Mutating a minibinder against a BolA-like protein

A histidine sits at the center of this site on the BolA-like protein from Aconoidasida. It shares a helix with a leucine, an isoleucine and an arginine, next to a stretch of strand. The binder is a helical protein of 93 residues.

Target sequence: MMALVEEKIRSALSPSILRLVDKSGGCGASFEAVIVSTMFEGKSLIDRHRLVNAAIAEEMSTIHAFSMKCHTPKEWEEKNKSQ

Starting binder: QMNFLDFLFILEEILEDGINVKDLEDLIKELREQFFNSKRKLSEEMIKMAEKLIKILEKMEKEYAGIDEELGKAIKRAKDLLKYILEKAKKNQ

The predicted pose of the binder on its target:
């Protein structure tokens, strides 16, 4: 379940960072994600979320909640410079 | 297809990661559209999430009062929209 979601996101978005957590105790019902990808460049926040939803559309039909943060690499670097 | 809860999670992201006025205004439009498309019904989870976000928005509205007028107006619009949606959703139950 989580491995399939991860594989599909990697295949569709080629993220430089992908952090995916199952919040439902392994049931695959609720996820939190951080996704950093160049494919988000020039896209509104809502359109970024639409891209991810499209990549895992089949799995989304069975997922109750998918919370995510979608950043470009530049945004991610600026957010984490002190790290 | 994204639903109302998905857009509530986006609102939470905006509030946690630094508010961009354009992103917030775009989200306000989507929340209105999704509420009308849902025939003005919300699940208990959606109601709880909306109530949580209203409290956060009220706090932020006070924090930005007199500091950033454009941002404060967008925050107030988001808060007012969620309050309106909750009022209408509760009336339908």

The structures and outcomes here all come from computation, with no experimental affinities behind them. Each mutant is made from the best design so far and compared with it. Mutations always refer to the binder.

Mutant 1. I10->T changes a first-helix residue that rests against target L45, I46 and H49. The mutant scores far below the starting design and is dropped. No reliable complex is predicted, so the cause is uncertain, though this sequence may depend on the nonpolar bulk of isoleucine.

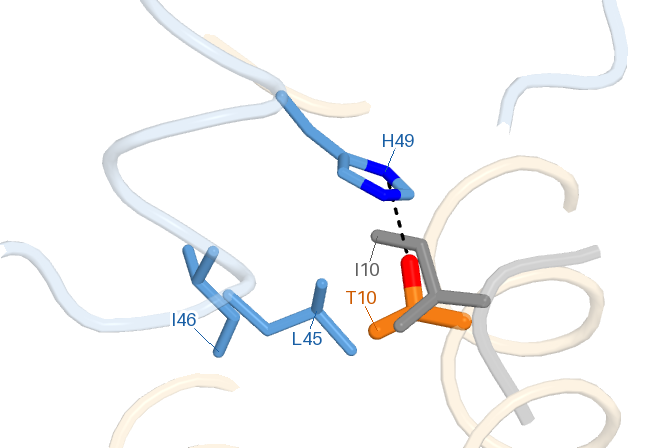
I10->T beside target L45, I46 and H49, with the old side chain gray, the new one orange and the target's residues blue. Each close-up shows one of several predicted models, with close polar atoms joined by dashes; only those that persist from model to model count as bonds in the text.

Mutant 2. I14->G removes the side chain one turn further along, where it meets target L45. Predicted affinity is higher, making this the best design so far. Glycine only grazes L45, which now contacts binder D23 and loses binder E13. Glycine usually destabilizes helices, but the space it frees may let the binder settle differently around L45.

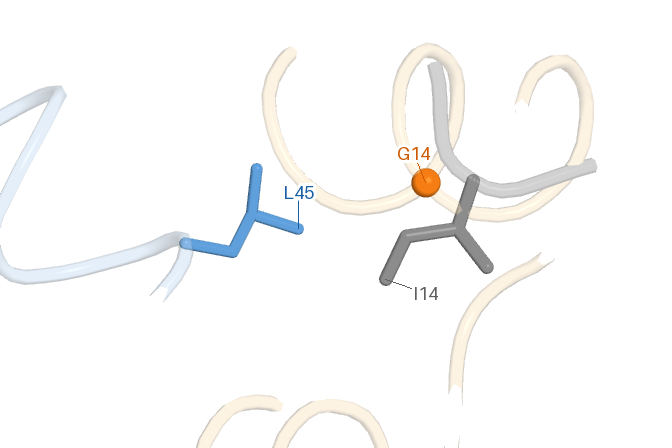
I14->G beside target L45.

Mutant 3. D26->E lengthens an acid on the second helix that just brushes target I46. Predicted affinity is essentially unchanged, and D26 stays. The glutamate lies against I46 and forms a salt bridge with target R50, but also approaches target D47. Attraction and repulsion may cancel.

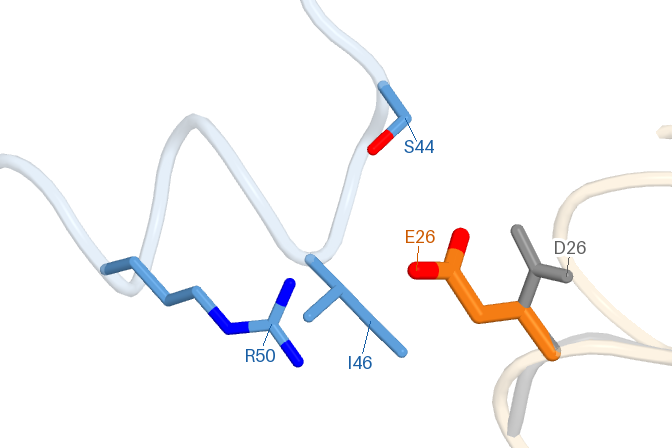
D26->E with target S44, I46 and R50.

Mutant 4. E30->R reverses the charge of a second-helix residue that forms a salt bridge with target R50. It scores below the best design so far and is discarded. Two arginines now sit close together, and binder M2 loses contact with target N53. Trading attraction for repulsion is the likely cost.

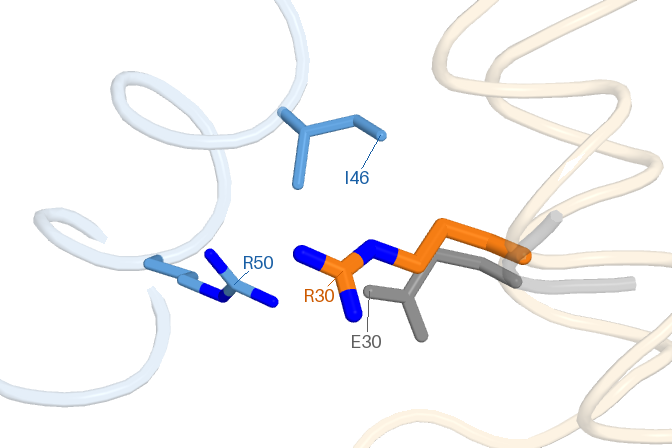
E30->R with target I46 and R50.

Mutant 5. D6->Q/L57->A alters the first and third helices, at positions with no lasting target contact. The pair scores above the best design so far, and both mutations carry forward. Q6 hydrogen-bonds to target N53, while A57 stays out of contact. Binder F9 gains target F66, E13 regains L45, and D23 shifts from L45 to S44. The new hydrogen bond may help, but the two mutations cannot be judged separately.

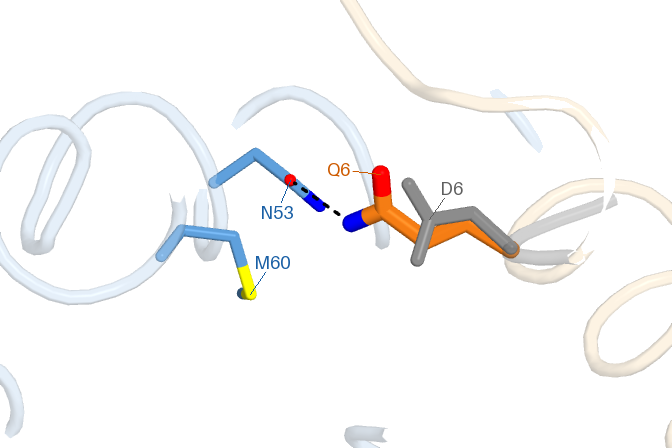
D6->Q with target N53 and M60.

Mutant 6. In L27->Q/E30->Q/E45->M, the original L27 and E30 both touch target I46, E30 pairs with R50, and third-helix E45 hydrogen-bonds to target H64. Predicted affinity is much lower, and none is kept. The complex cannot be modelled with confidence. Losing a nonpolar contact, a salt bridge and a hydrogen bond together may be too much, though their shares are unknown.

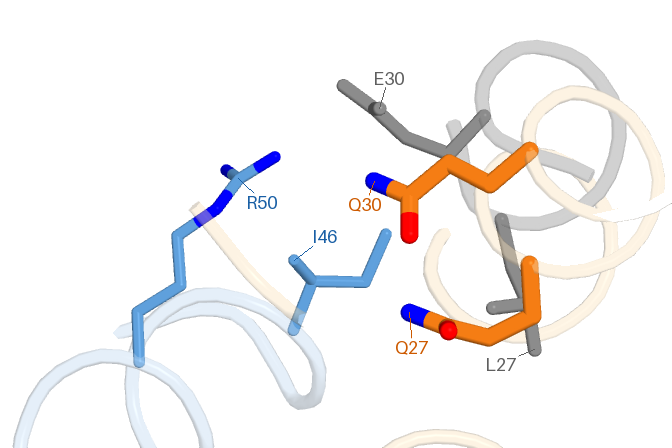
L27->Q and E30->Q, overlaid on the earlier design's pose, with target I46 and R50.

Mutant 7. F9->E/I10->M changes first-helix neighbors: F9 covers target strand residues A65, F66 and S67, and I10 meets L45 and H49. This mutant scores far below the best design so far and is set aside. Its placement is uncertain. A charged carboxylate is probably a poor substitute for a ring lying on the strand, but methionine could also contribute.

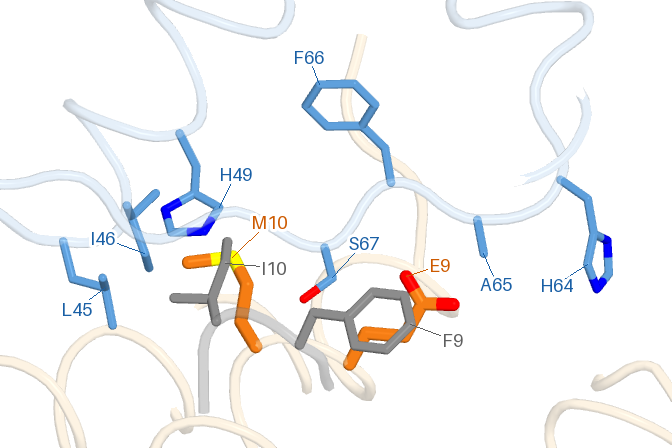
F9->E and I10->M with target L45, I46, H49 and H64 to S67.

Mutant 8. Q6->D/G14->I/K88->E restores two starting residues and reverses a charge on the fourth helix. Beforehand, Q6 hydrogen-bonds to target N53, G14 grazes L45, and K88 has no stable contact. Predicted affinity is lower, so the mutant is dropped. D6 only skims N53 and F66, I14 leans on L45 again, E88 remains out of contact, and binder D23 loses target S44. Undoing earlier changes may explain the decline, although none is isolated here.

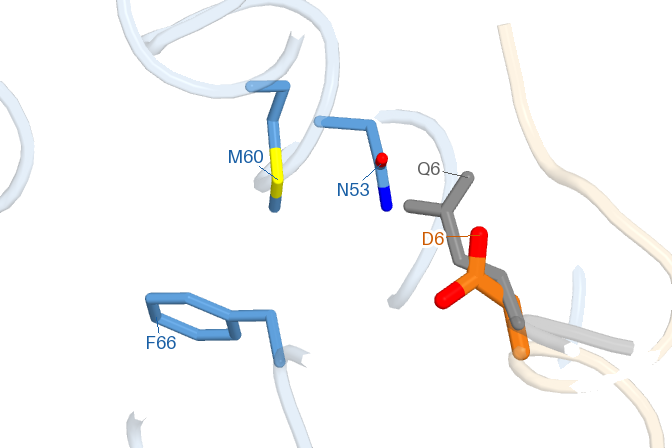
Q6->D with target N53, M60 and F66.

Mutant 9. Q6->K replaces the amide that hydrogen-bonds to target N53 with a positive charge. Predicted affinity is far lower, and Q6 stays. No trustworthy binding arrangement emerges. Lysine may be unwelcome so near the helix carrying target R50.

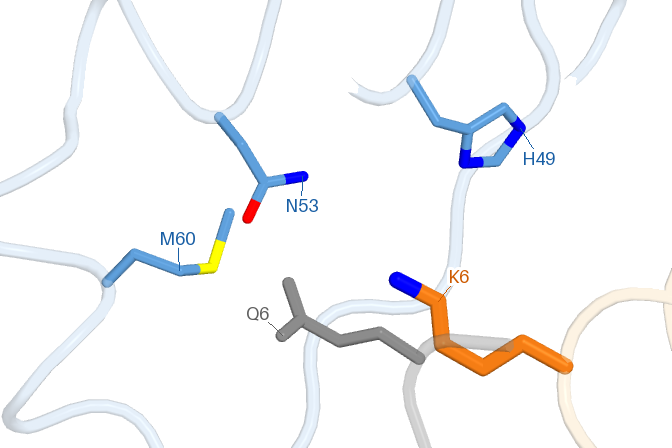
Q6->K, overlaid on the earlier design's pose, with target H49, N53 and M60.

Mutant 10. E13->Q neutralizes a first-helix residue that touches target L45 and K69 and hydrogen-bonds to H49 and the backbone of C70. The mutant scores above the best design so far and replaces it. Q13 keeps all these contacts, while binder E30 loses target I46, so the contacts alone do not explain the gain. An amide may simply pay less than a carboxylate for leaving water.

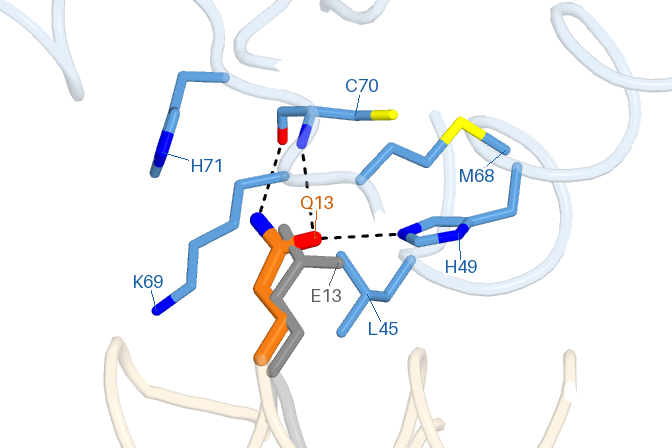
E13->Q with target L45, H49 and M68 to H71.

Mutant 11. In F7->Y/I10->T/I67->K, first-helix F7 only brushes target I46, I10 sits against L45, I46 and H49, and loop residue I67 has no regular contact. Predicted affinity is higher, and all three carry forward. Y7 hydrogen-bonds to target R50, T10 keeps the isoleucine's contacts and adds a hydrogen bond to H49, and K67 remains out of contact. The hydroxyls plausibly help, but credit cannot be divided. Since I10->T alone scores far below the start in mutant 1, its effect seems to depend on the surrounding sequence.

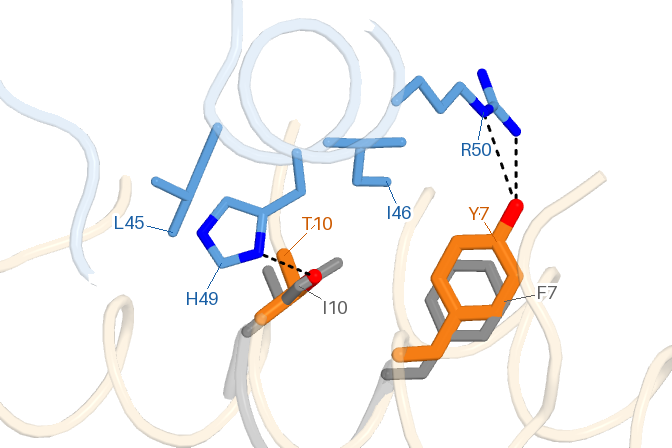
F7->Y and I10->T with target L45, I46, H49 and R50.

Mutant 12. Y7->R swaps out the tyrosine that hydrogen-bonds to target R50. The result scores below the best design so far, so Y7 remains. R7 brings its positive charge close to R50, and binder M2 loses target H49 and N53. As at position 30, repulsion is the probable cause.

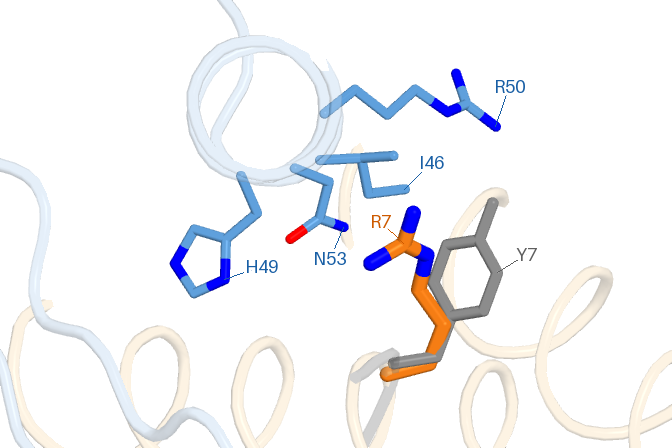
Y7->R with target I46, H49, R50 and N53.

Mutant 13. Q6->M changes a glutamine that by now only lightly touches target N53 and M60. Predicted affinity is lower, and the mutation is not kept. Methionine lies against target H49, R50 and N53, so closer packing is no guarantee of a better score. These polar neighbors may prefer a neutral polar side chain, which would also fit the results with aspartate and lysine.

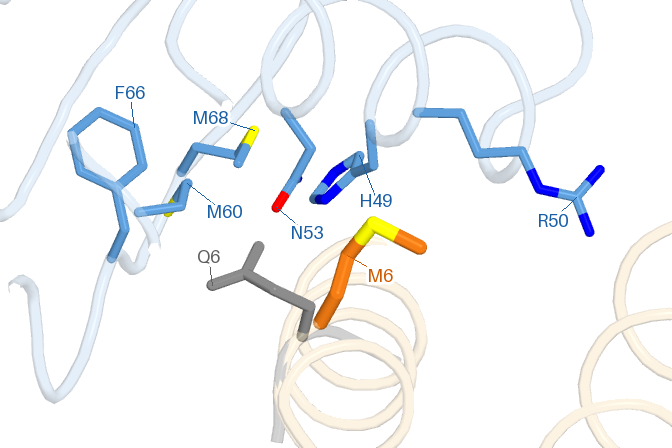
Q6->M with target H49, R50, N53, M60, F66 and M68.

Mutant 14. M2->L/A65->R changes two binder loop residues: M2 rests on target H49, R50 and N53, while A65 has no persistent contact. The mutant scores level with the best design so far and is not adopted. L2 keeps the same partners, R65 finds none, and binder Q13 adds packing against target C70. Leucine appears to do much the same job as methionine.

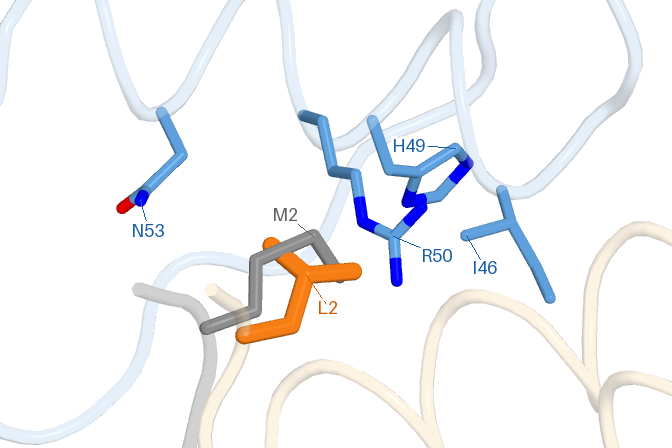
M2->L with target I46, H49, R50 and N53.

Mutant 15. L5->R/M49->L alters first-helix L5, which touches target A65, and third-helix M49, which has no consistent target contact. Predicted affinity is much lower, and both are discarded. There is no dependable model of the complex. Arginine may suit the small nonpolar A65 poorly, or the other mutation may disturb the binder's own packing.

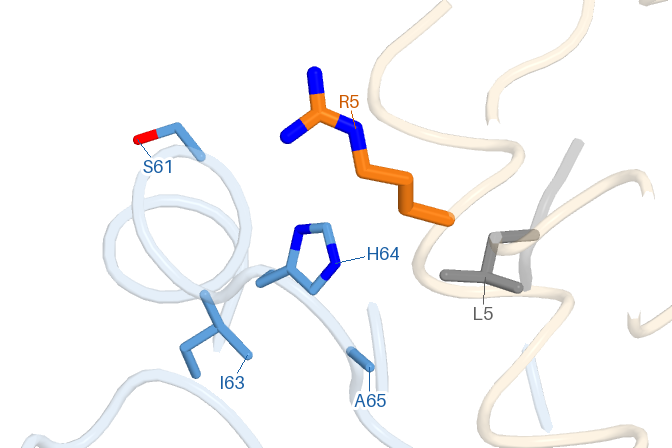
L5->R, overlaid on the earlier design's pose, with target S61, I63, H64 and A65.

Mutant 16. L5->T/F9->D/Q13->H changes one face of the first helix. L5 meets target A65, F9 covers A65 to S67, and Q13 touches L45 and K69 while hydrogen-bonding to H49 and the C70 backbone. It scores far below the best design so far and is dropped. Its position on the target is unresolved. As in mutant 7, an acid replaces F9, which suggests the ring matters, but other mutations accompany it both times.

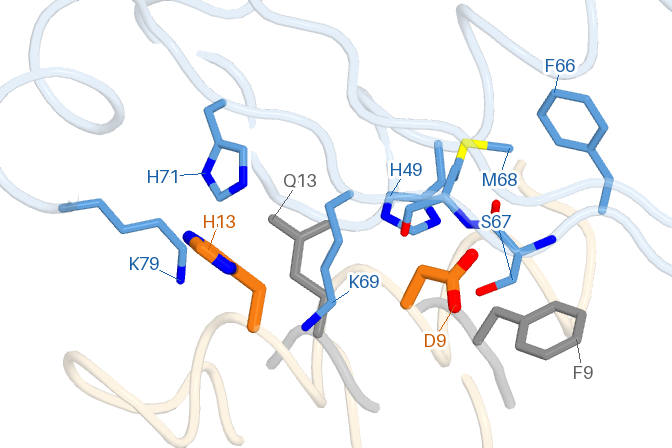
F9->D and Q13->H, overlaid on the earlier design's pose, with target H49, F66 to K69, H71 and K79.

Mutant 17. In L5->R/D26->E/K91->R, the original L5 contacts target A65, D26 skims I46, and fourth-helix K91 has no lasting contact. Predicted affinity is lower, and none is retained. R5 lies against target H64 and hydrogen-bonds to its backbone, E26 again reaches I46 and pairs with R50, and R91 stays out of contact. D26->E alone makes little difference in mutant 3, so losing the leucine contact is a plausible but unproven cause.

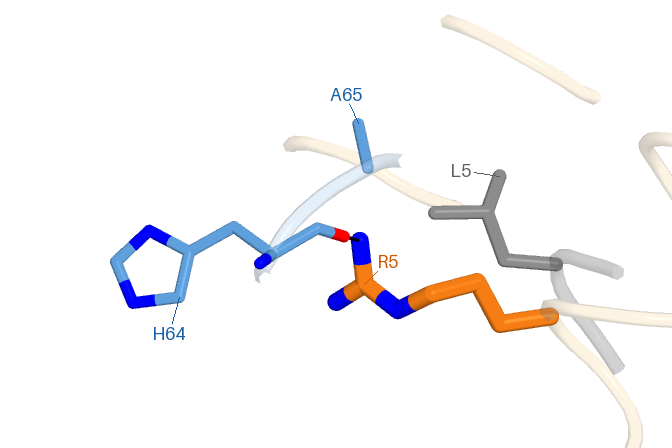
L5->R with target H64 and A65.

The best design overall is mutant 11, carrying D6->Q/F7->Y/I10->T/E13->Q/I14->G/L57->A/I67->K. It scores far above the start, and its interface is predicted with confidence.

Final binder: QMNFLQYLFTLEQGLEDGINVKDLEDLIKELREQFFNSKRKLSEEMIKMAEKLIKIAEKMEKEYAGKDEELGKAIKRAKDLLKYILEKAKKNQ

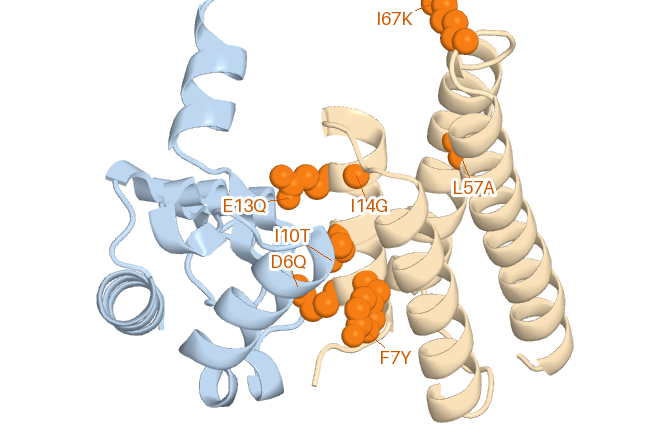
The final complex, with the target pale blue, the binder pale orange and side chains that differ from the start as orange spheres.

Against this target, the predictions favor a first helix that spans the H49 helix and the neighboring strand. They favor nonpolar L5 and aromatic F9 over target A65 to S67, and neutral Q13 hydrogen-bonding to target H49 and the C70 backbone. Binder position 6 does best with glutamine, and position 14 with glycine rather than isoleucine beside target L45. T10 can hydrogen-bond to H49, but is favored only in the later sequence.

Around target R50, the preferred partners are the Y7 hydroxyl and the E30 acid, with methionine or leucine packing from position 2. Binder L27 covers target I46, D23 meets S44, and E45 hydrogen-bonds to H64. Binder E16 and D17 pair with target K69, and D17 also with K79, although neither acid is varied here.

The predictions argue against positive charge at binder positions 6, 7 and 30. Less certainly, because the evidence comes from combined mutations, they also disfavor acids at position 9 and polar replacements for L5 or L27.